Designing a minibinder against an Enterococcus DUF1349 protein

The starting design was an 82-residue minibinder, modelled against a DUF1349 domain-containing protein from Enterococcus. All structures and binding outcomes described here came from computation, not from measurement.

Target sequence: MTIIDKRLFDWLTESSCVVKENELQMEATKKSDYFIHPETGESSLNAPFLYTTISGDFTIRAKVTPQFKEIYDACGLLIYDRASLWGKLCFEYTDMGVNAVVSVITDKASDDANGQSLVSDNVWLQISRKGQLFSMHYSLDGKVFRMVRYFSLPCNEEIKVGFLAQSPLGDGGSPLFQNIFLVNEPLTDMRRGE

Starting binder sequence: DPFDFSPDSYLMMLISLLINRFYRLQRKAAKEGKSAASKEKAKENKKESLEMVEEFRAMAKELGNKKALKILEELEAKIRAA

The binder's first helix supplied most of the interface. Its Tyr10, Met13, Leu14 and Leu17 covered a largely hydrophobic surface formed by target Met1, Ile3, Leu8 and Phe9 and the strand from Phe181 to Val183. Farther along, binder Arg21 hydrogen-bonded to the backbone of target Arg7, while binder Arg24 and Arg27 reached target Glu158. From the second helix, Met52 lay against target Arg7 and Leu8, and Glu55 formed a salt bridge with that same arginine. Phe3, in the binder's N-terminal loop, rested on target Thr59, Arg61, Phe181 and Leu187.

Each variant was made by mutating the best binder so far, called the incumbent, and was judged against it.

1. Y10R, in the first helix, was predicted to strengthen binding. The tyrosine had lain against target Met1 and Ile3 and hydrogen-bonded to Asn22, whereas the arginine only grazed Met1 and Asn22. Next door, binder Leu11 gained contact with target Met1. Since position 10 itself made less contact than before, the contacts did not readily explain the gain. This variant became the incumbent.

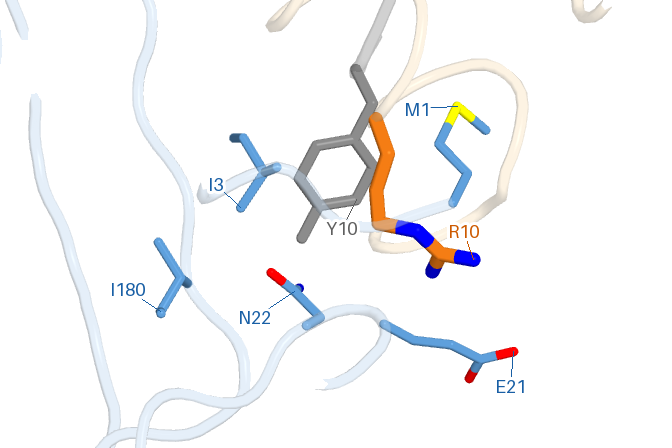
Y10R near target Met1, Ile3, Glu21 and Asn22, with the old side chain in gray, the new one in orange and target residues in blue. Throughout, dashed lines are the polar contacts of just the one model drawn; the text goes by what most predictions agree on, which may be fewer bonds.

2. M13I left computed binding about the same. In the first helix, the methionine had touched target Ile3, Phe181 and Leu182, and the isoleucine touched Leu182 and Val183. Binder Leu18 picked up target Leu8, while binder Leu11 let go of target Met1. One set of hydrophobic contacts seemed to have been traded for a comparable one, and the incumbent stayed.

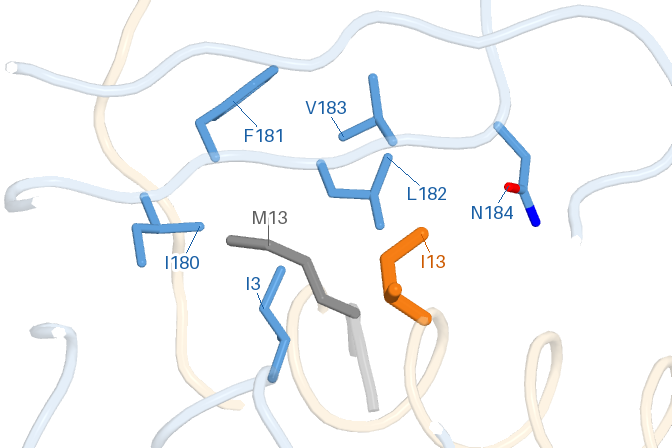
M13I beside target Ile3, Phe181, Leu182 and Val183.

3. R10N, R24Y and M52D together made the design far less likely to bind, by the model. In the incumbent, Arg10 had brushed target Met1 and Asn22, Arg24 had leaned on target Thr53 and Glu158, and Met52 had covered target Arg7 and Leu8. The variant could not be placed reliably on the target, so its contacts were unknown. A charged aspartate beside target Leu8 may have been costly, but no single mutation could be blamed. All three were dropped.

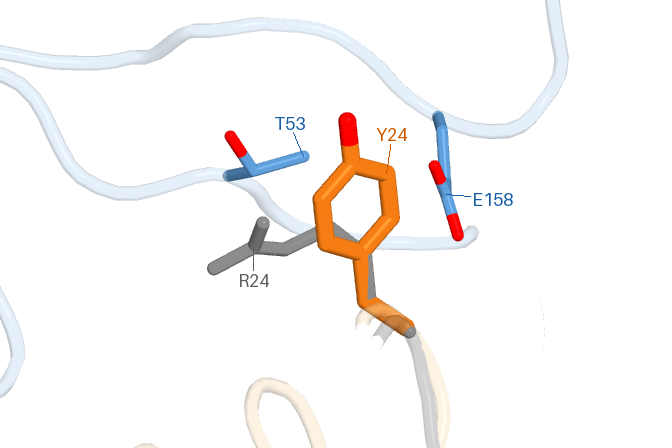
R24Y near target Thr53 and Glu158, with the variant laid onto the earlier design's pose.

4. With R27E, computed binding went down sharply. Arg27, in the first helix, had formed a salt bridge with target Glu158, and the glutamate found no steady partner. Reversing the charge probably turned an attraction into a repulsion. A new salt bridge between binder Arg10 and target Glu21 did not make up the loss, and Arg27 was kept.

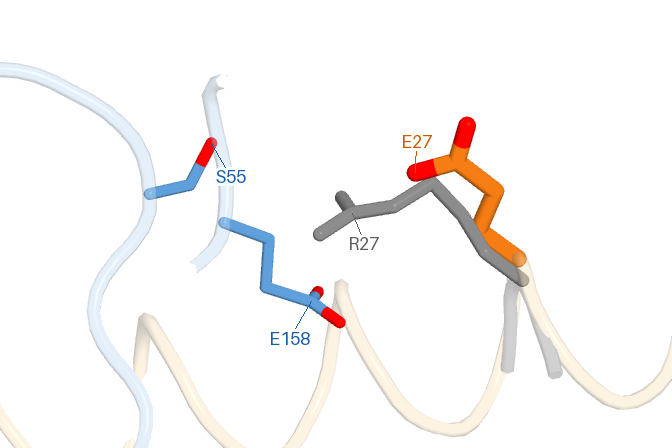
R27E with target Ser55 and Glu158.

5. L11F was predicted to weaken binding. The first-helix leucine had rested on target Met1, but the larger phenylalanine made no lasting contact. Elsewhere, binder Met13 lost target Ile3, and binder Arg24 exchanged its contact with target Thr53 for a salt bridge to Asp10. Binder Leu18 and Asn20 also gained contacts. The ring may have fitted poorly and nudged the helix, although such scattered changes left the cause uncertain. Leu11 remained.

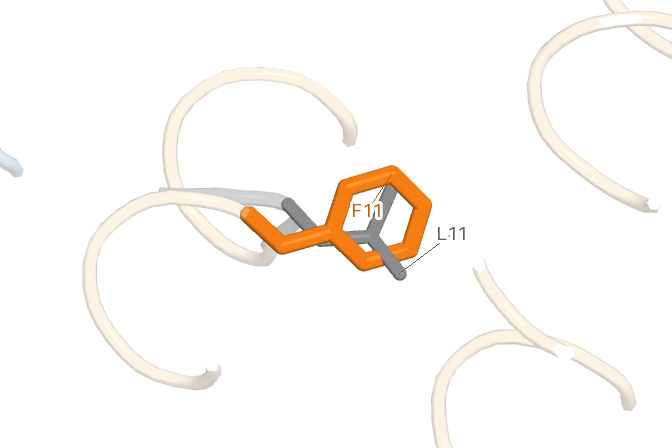
L11F, with the old binder laid onto the new pose and no target residue close enough to be drawn.

6. E55M was predicted to diminish binding greatly. The second helix lost its salt bridge to target Arg7, and the pose shifted, bringing binder Met55 and Phe56 onto target Met1. Binder Leu11 and Leu14 both lost that methionine, and Leu14 also lost target Ile3. The charge pair had plausibly helped to hold the helices in register on the target. The mutation was discarded.

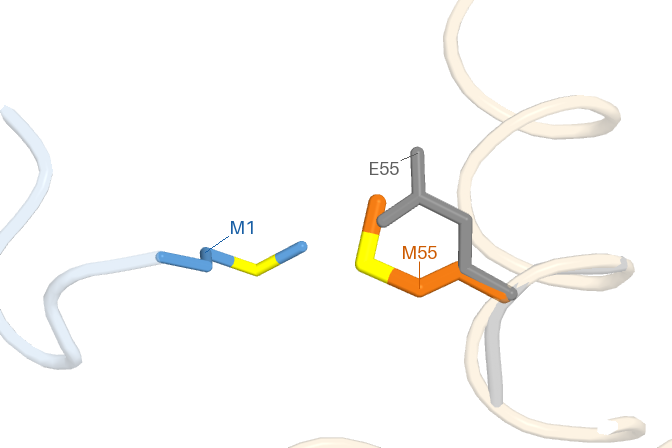
E55M and target Met1, with the old binder laid onto the new pose.

7. F56Y was predicted to boost binding. The phenylalanine, in the second helix, had only skimmed target Asp5, Arg7 and Leu8, whereas the tyrosine hydrogen-bonded to Asp5. Tyrosine keeps the ring and adds a hydroxyl that can donate to a carboxylate, which was the likely benefit. Binder Phe3, Phe5 and Leu18 also gained contacts with target Leu187, Ile180 and Leu8, respectively. The incumbent now carried Y10R and F56Y.

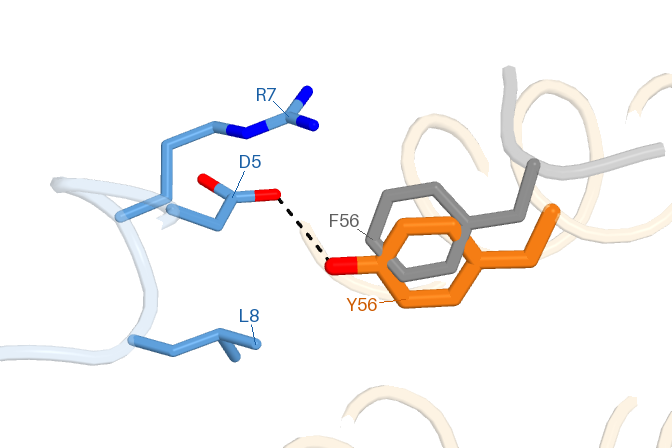
F56Y beside target Asp5, Arg7 and Leu8.

8. P7G was far inferior by the score. Proline and glycine alike made only glancing contact with target Met1, so direct contact did not explain the result. Glycine is much more flexible than proline and may have loosened the beginning of the first helix. Farther away, binder Phe5 lost target Leu182 while gaining Asn179, binder Met13 lost target Asn184, and binder Asn20 lost a hydrogen bond to target Glu158. Pro7 was retained.

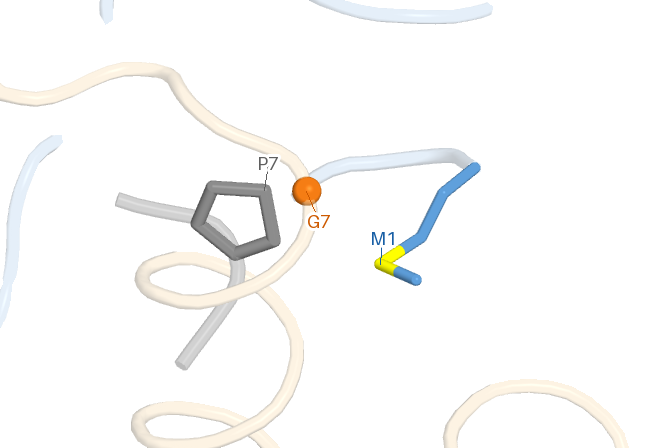
P7G near target Met1.

9. Combining L11Y, L14F and R24D sent computed binding steeply down. These first-helix positions had all touched the target: Leu11 at Met1, Leu14 at Met1 and Ile3, and Arg24 at Thr53. No trustworthy pose emerged for the variant. Two aromatic rings may have crowded the target's N-terminus, and the aspartate may have been repelled by target Glu158, but these effects could not be separated. The incumbent stood.

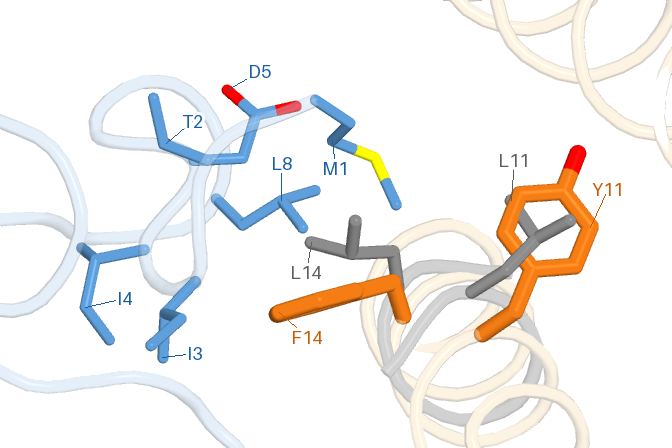
L14F and L11Y by the target stretch from Met1 to Asp5, together with Leu8.

10. L18M made no appreciable difference to predicted binding. The leucine, in the first helix, had sat against target Leu8, which the methionine only just reached. This contact appeared to be peripheral enough to loosen at little cost, at least with another hydrophobic side chain in place. The mutation was not adopted.

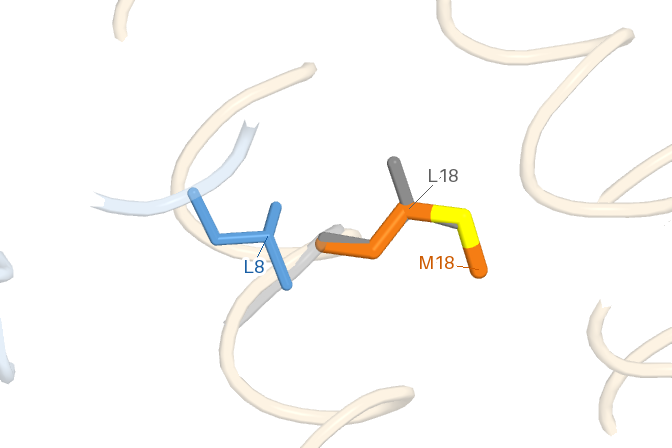
L18M next to target Leu8.

11. The variant with D1S, M52W and E55R was much less likely to bind, by the model. Salt bridges from binder Asp1 to target Arg61 and from binder Glu55 to target Arg7 disappeared, and neither replacement held a steady contact. Position 52 left target Arg7 and Leu8 for Met1 as the pose shifted. The binder's N-terminal loop lost hydrophobic contacts, although Met13 and Ser16 gained others along the first helix. Charge reversal near target Arg7 was a reasonable suspect, given E55M, but it was not isolated here. None of the mutations was kept.

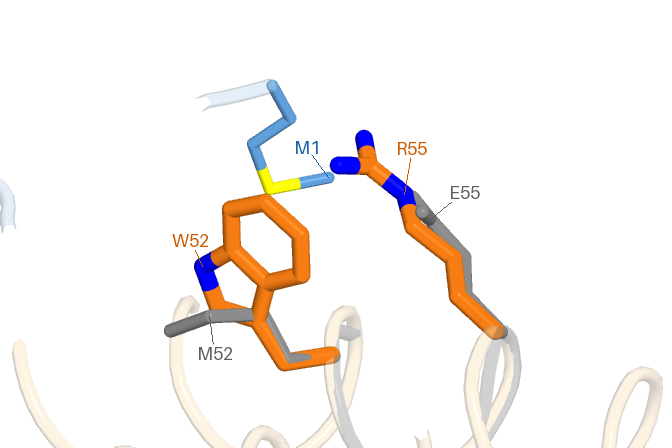
M52W and E55R with target Met1, the old binder being laid onto the new pose.

12. After M52L, computed binding was essentially level. The leucine kept the methionine's contact with target Arg7 but lost Leu8, which binder Tyr56 took up from one turn along the second helix. The patch thus seemed to stay covered by hydrophobic groups. The incumbent kept Met52.

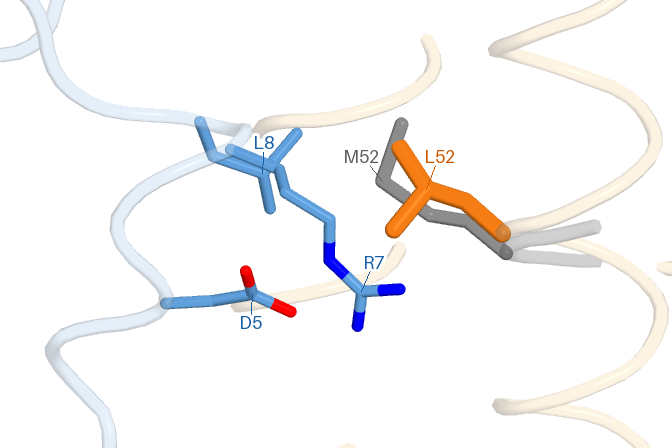
M52L with target Asp5, Arg7 and Leu8.

13. M52Q was predicted to weaken binding severely. Like leucine, glutamine touched target Arg7 and lost Leu8, so that loss alone could not account for the outcome. This time binder Tyr56 did not take over the contact, and a polar amide probably suited the site less well than a hydrophobic side chain. Contacts also rearranged elsewhere: binder Arg10, for example, gained target Ile3 but lost a hydrogen bond to the backbone of target Met1. The variant was set aside.

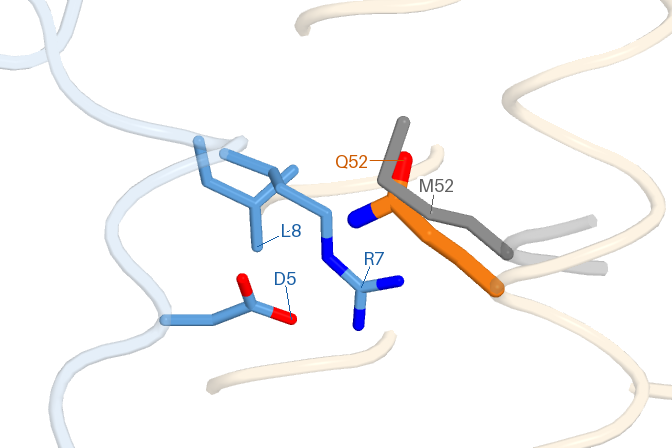
M52Q with target Asp5, Arg7 and Leu8.

14. F5E, R24H and E55D together were superior by the score. In the binder's loop, Phe5 had touched target Ile3 and the stretch from Ile180 to Val183; the glutamate kept Phe181 and hydrogen-bonded to target Asn179. Binder His24 preserved the arginine's contact with target Thr53 and added packing and a hydrogen bond with Glu158. Binder Asp55, though shorter than glutamate, maintained the salt bridge to target Arg7. The pose shifted, with binder Pro2 reaching target Val183 and binder Arg10 moving its hydrogen bond from the backbone of target Met1 to that of Ile3. The new polar contacts may have outweighed the lost hydrophobic ones, but the credit belonged to the set as a whole. All three entered the incumbent.

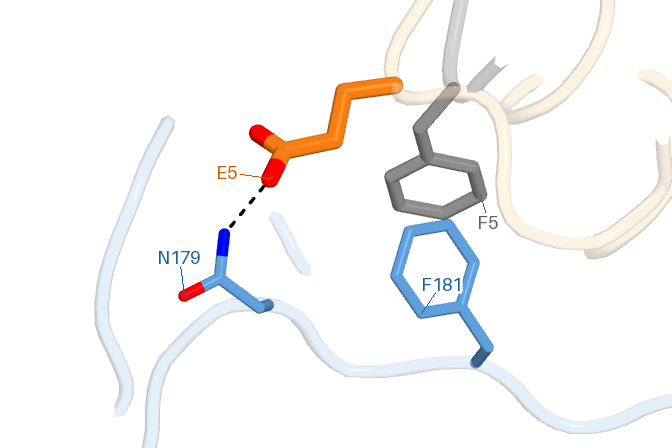
F5E near target Asn179 and Phe181, with the old binder laid onto the new pose.

15. R10P was predicted to diminish binding. The proline still lay against target Met1 and Ile3 and added Thr2, but it had no donor to replace the arginine's hydrogen bond to the Ile3 backbone. Binder Glu5 lost target Asn179 and Phe181, and binder Phe3 lost target Thr59, suggesting that proline also disturbed the first helix and the loop before it. Arg10 stayed.

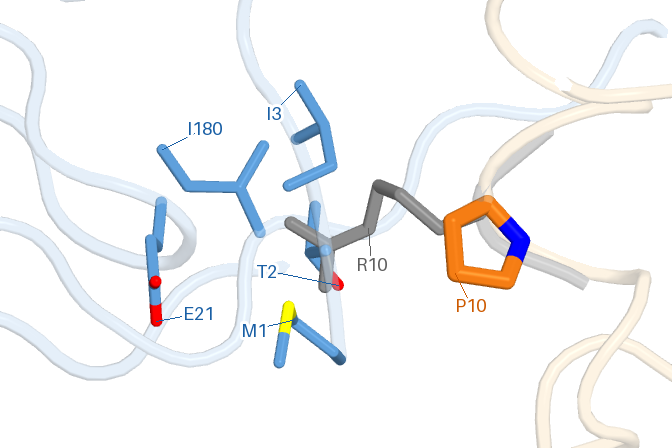
R10P near target Met1, Thr2 and Ile3.

The best design overall was variant 14, which carried F5E, Y10R, R24H, E55D and F56Y. It was predicted to bind far better than the starting design, and its interface was modelled with confidence.

Final binder sequence: DPFDESPDSRLMMLISLLINRFYHLQRKAAKEGKSAASKEKAKENKKESLEMVEDYRAMAKELGNKKALKILEELEAKIRAA

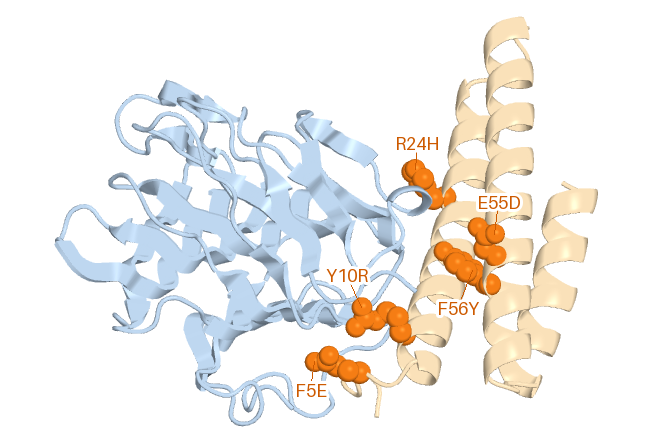
The whole final complex, with the target in pale blue, the binder in pale orange and the side chains that differ from the start as orange spheres.

For this target, the predictions favored a hydrophobic center bordered by well-matched polar groups. Binder Leu11, Met13, Leu14 and Leu17 covered the target's N-terminal residues and its Phe181 and Leu182, with binder Phe3 extending the surface to target Thr59 and Arg61. Position 52 did best with methionine or leucine, and conservative hydrophobic swaps were also tolerated at 13 and 18. Around this center, the model preferred arginine at 27 for target Glu158, an acidic side chain at 55 for target Arg7, tyrosine at 56 for target Asp5, and arginine at 10 beside the target's N-terminus. Binder Glu5, His24 and Asp55 were supported only as a group.

The predictions argued against reversing the charge at binder position 27, removing it at 55, or placing glutamine at 52, glycine at 7, proline at 10 or phenylalanine at 11. Tyrosine or aspartate at 24, phenylalanine at 14, and aspartate or tryptophan at 52 appeared only in unfavorable combinations, so the case against each was less certain.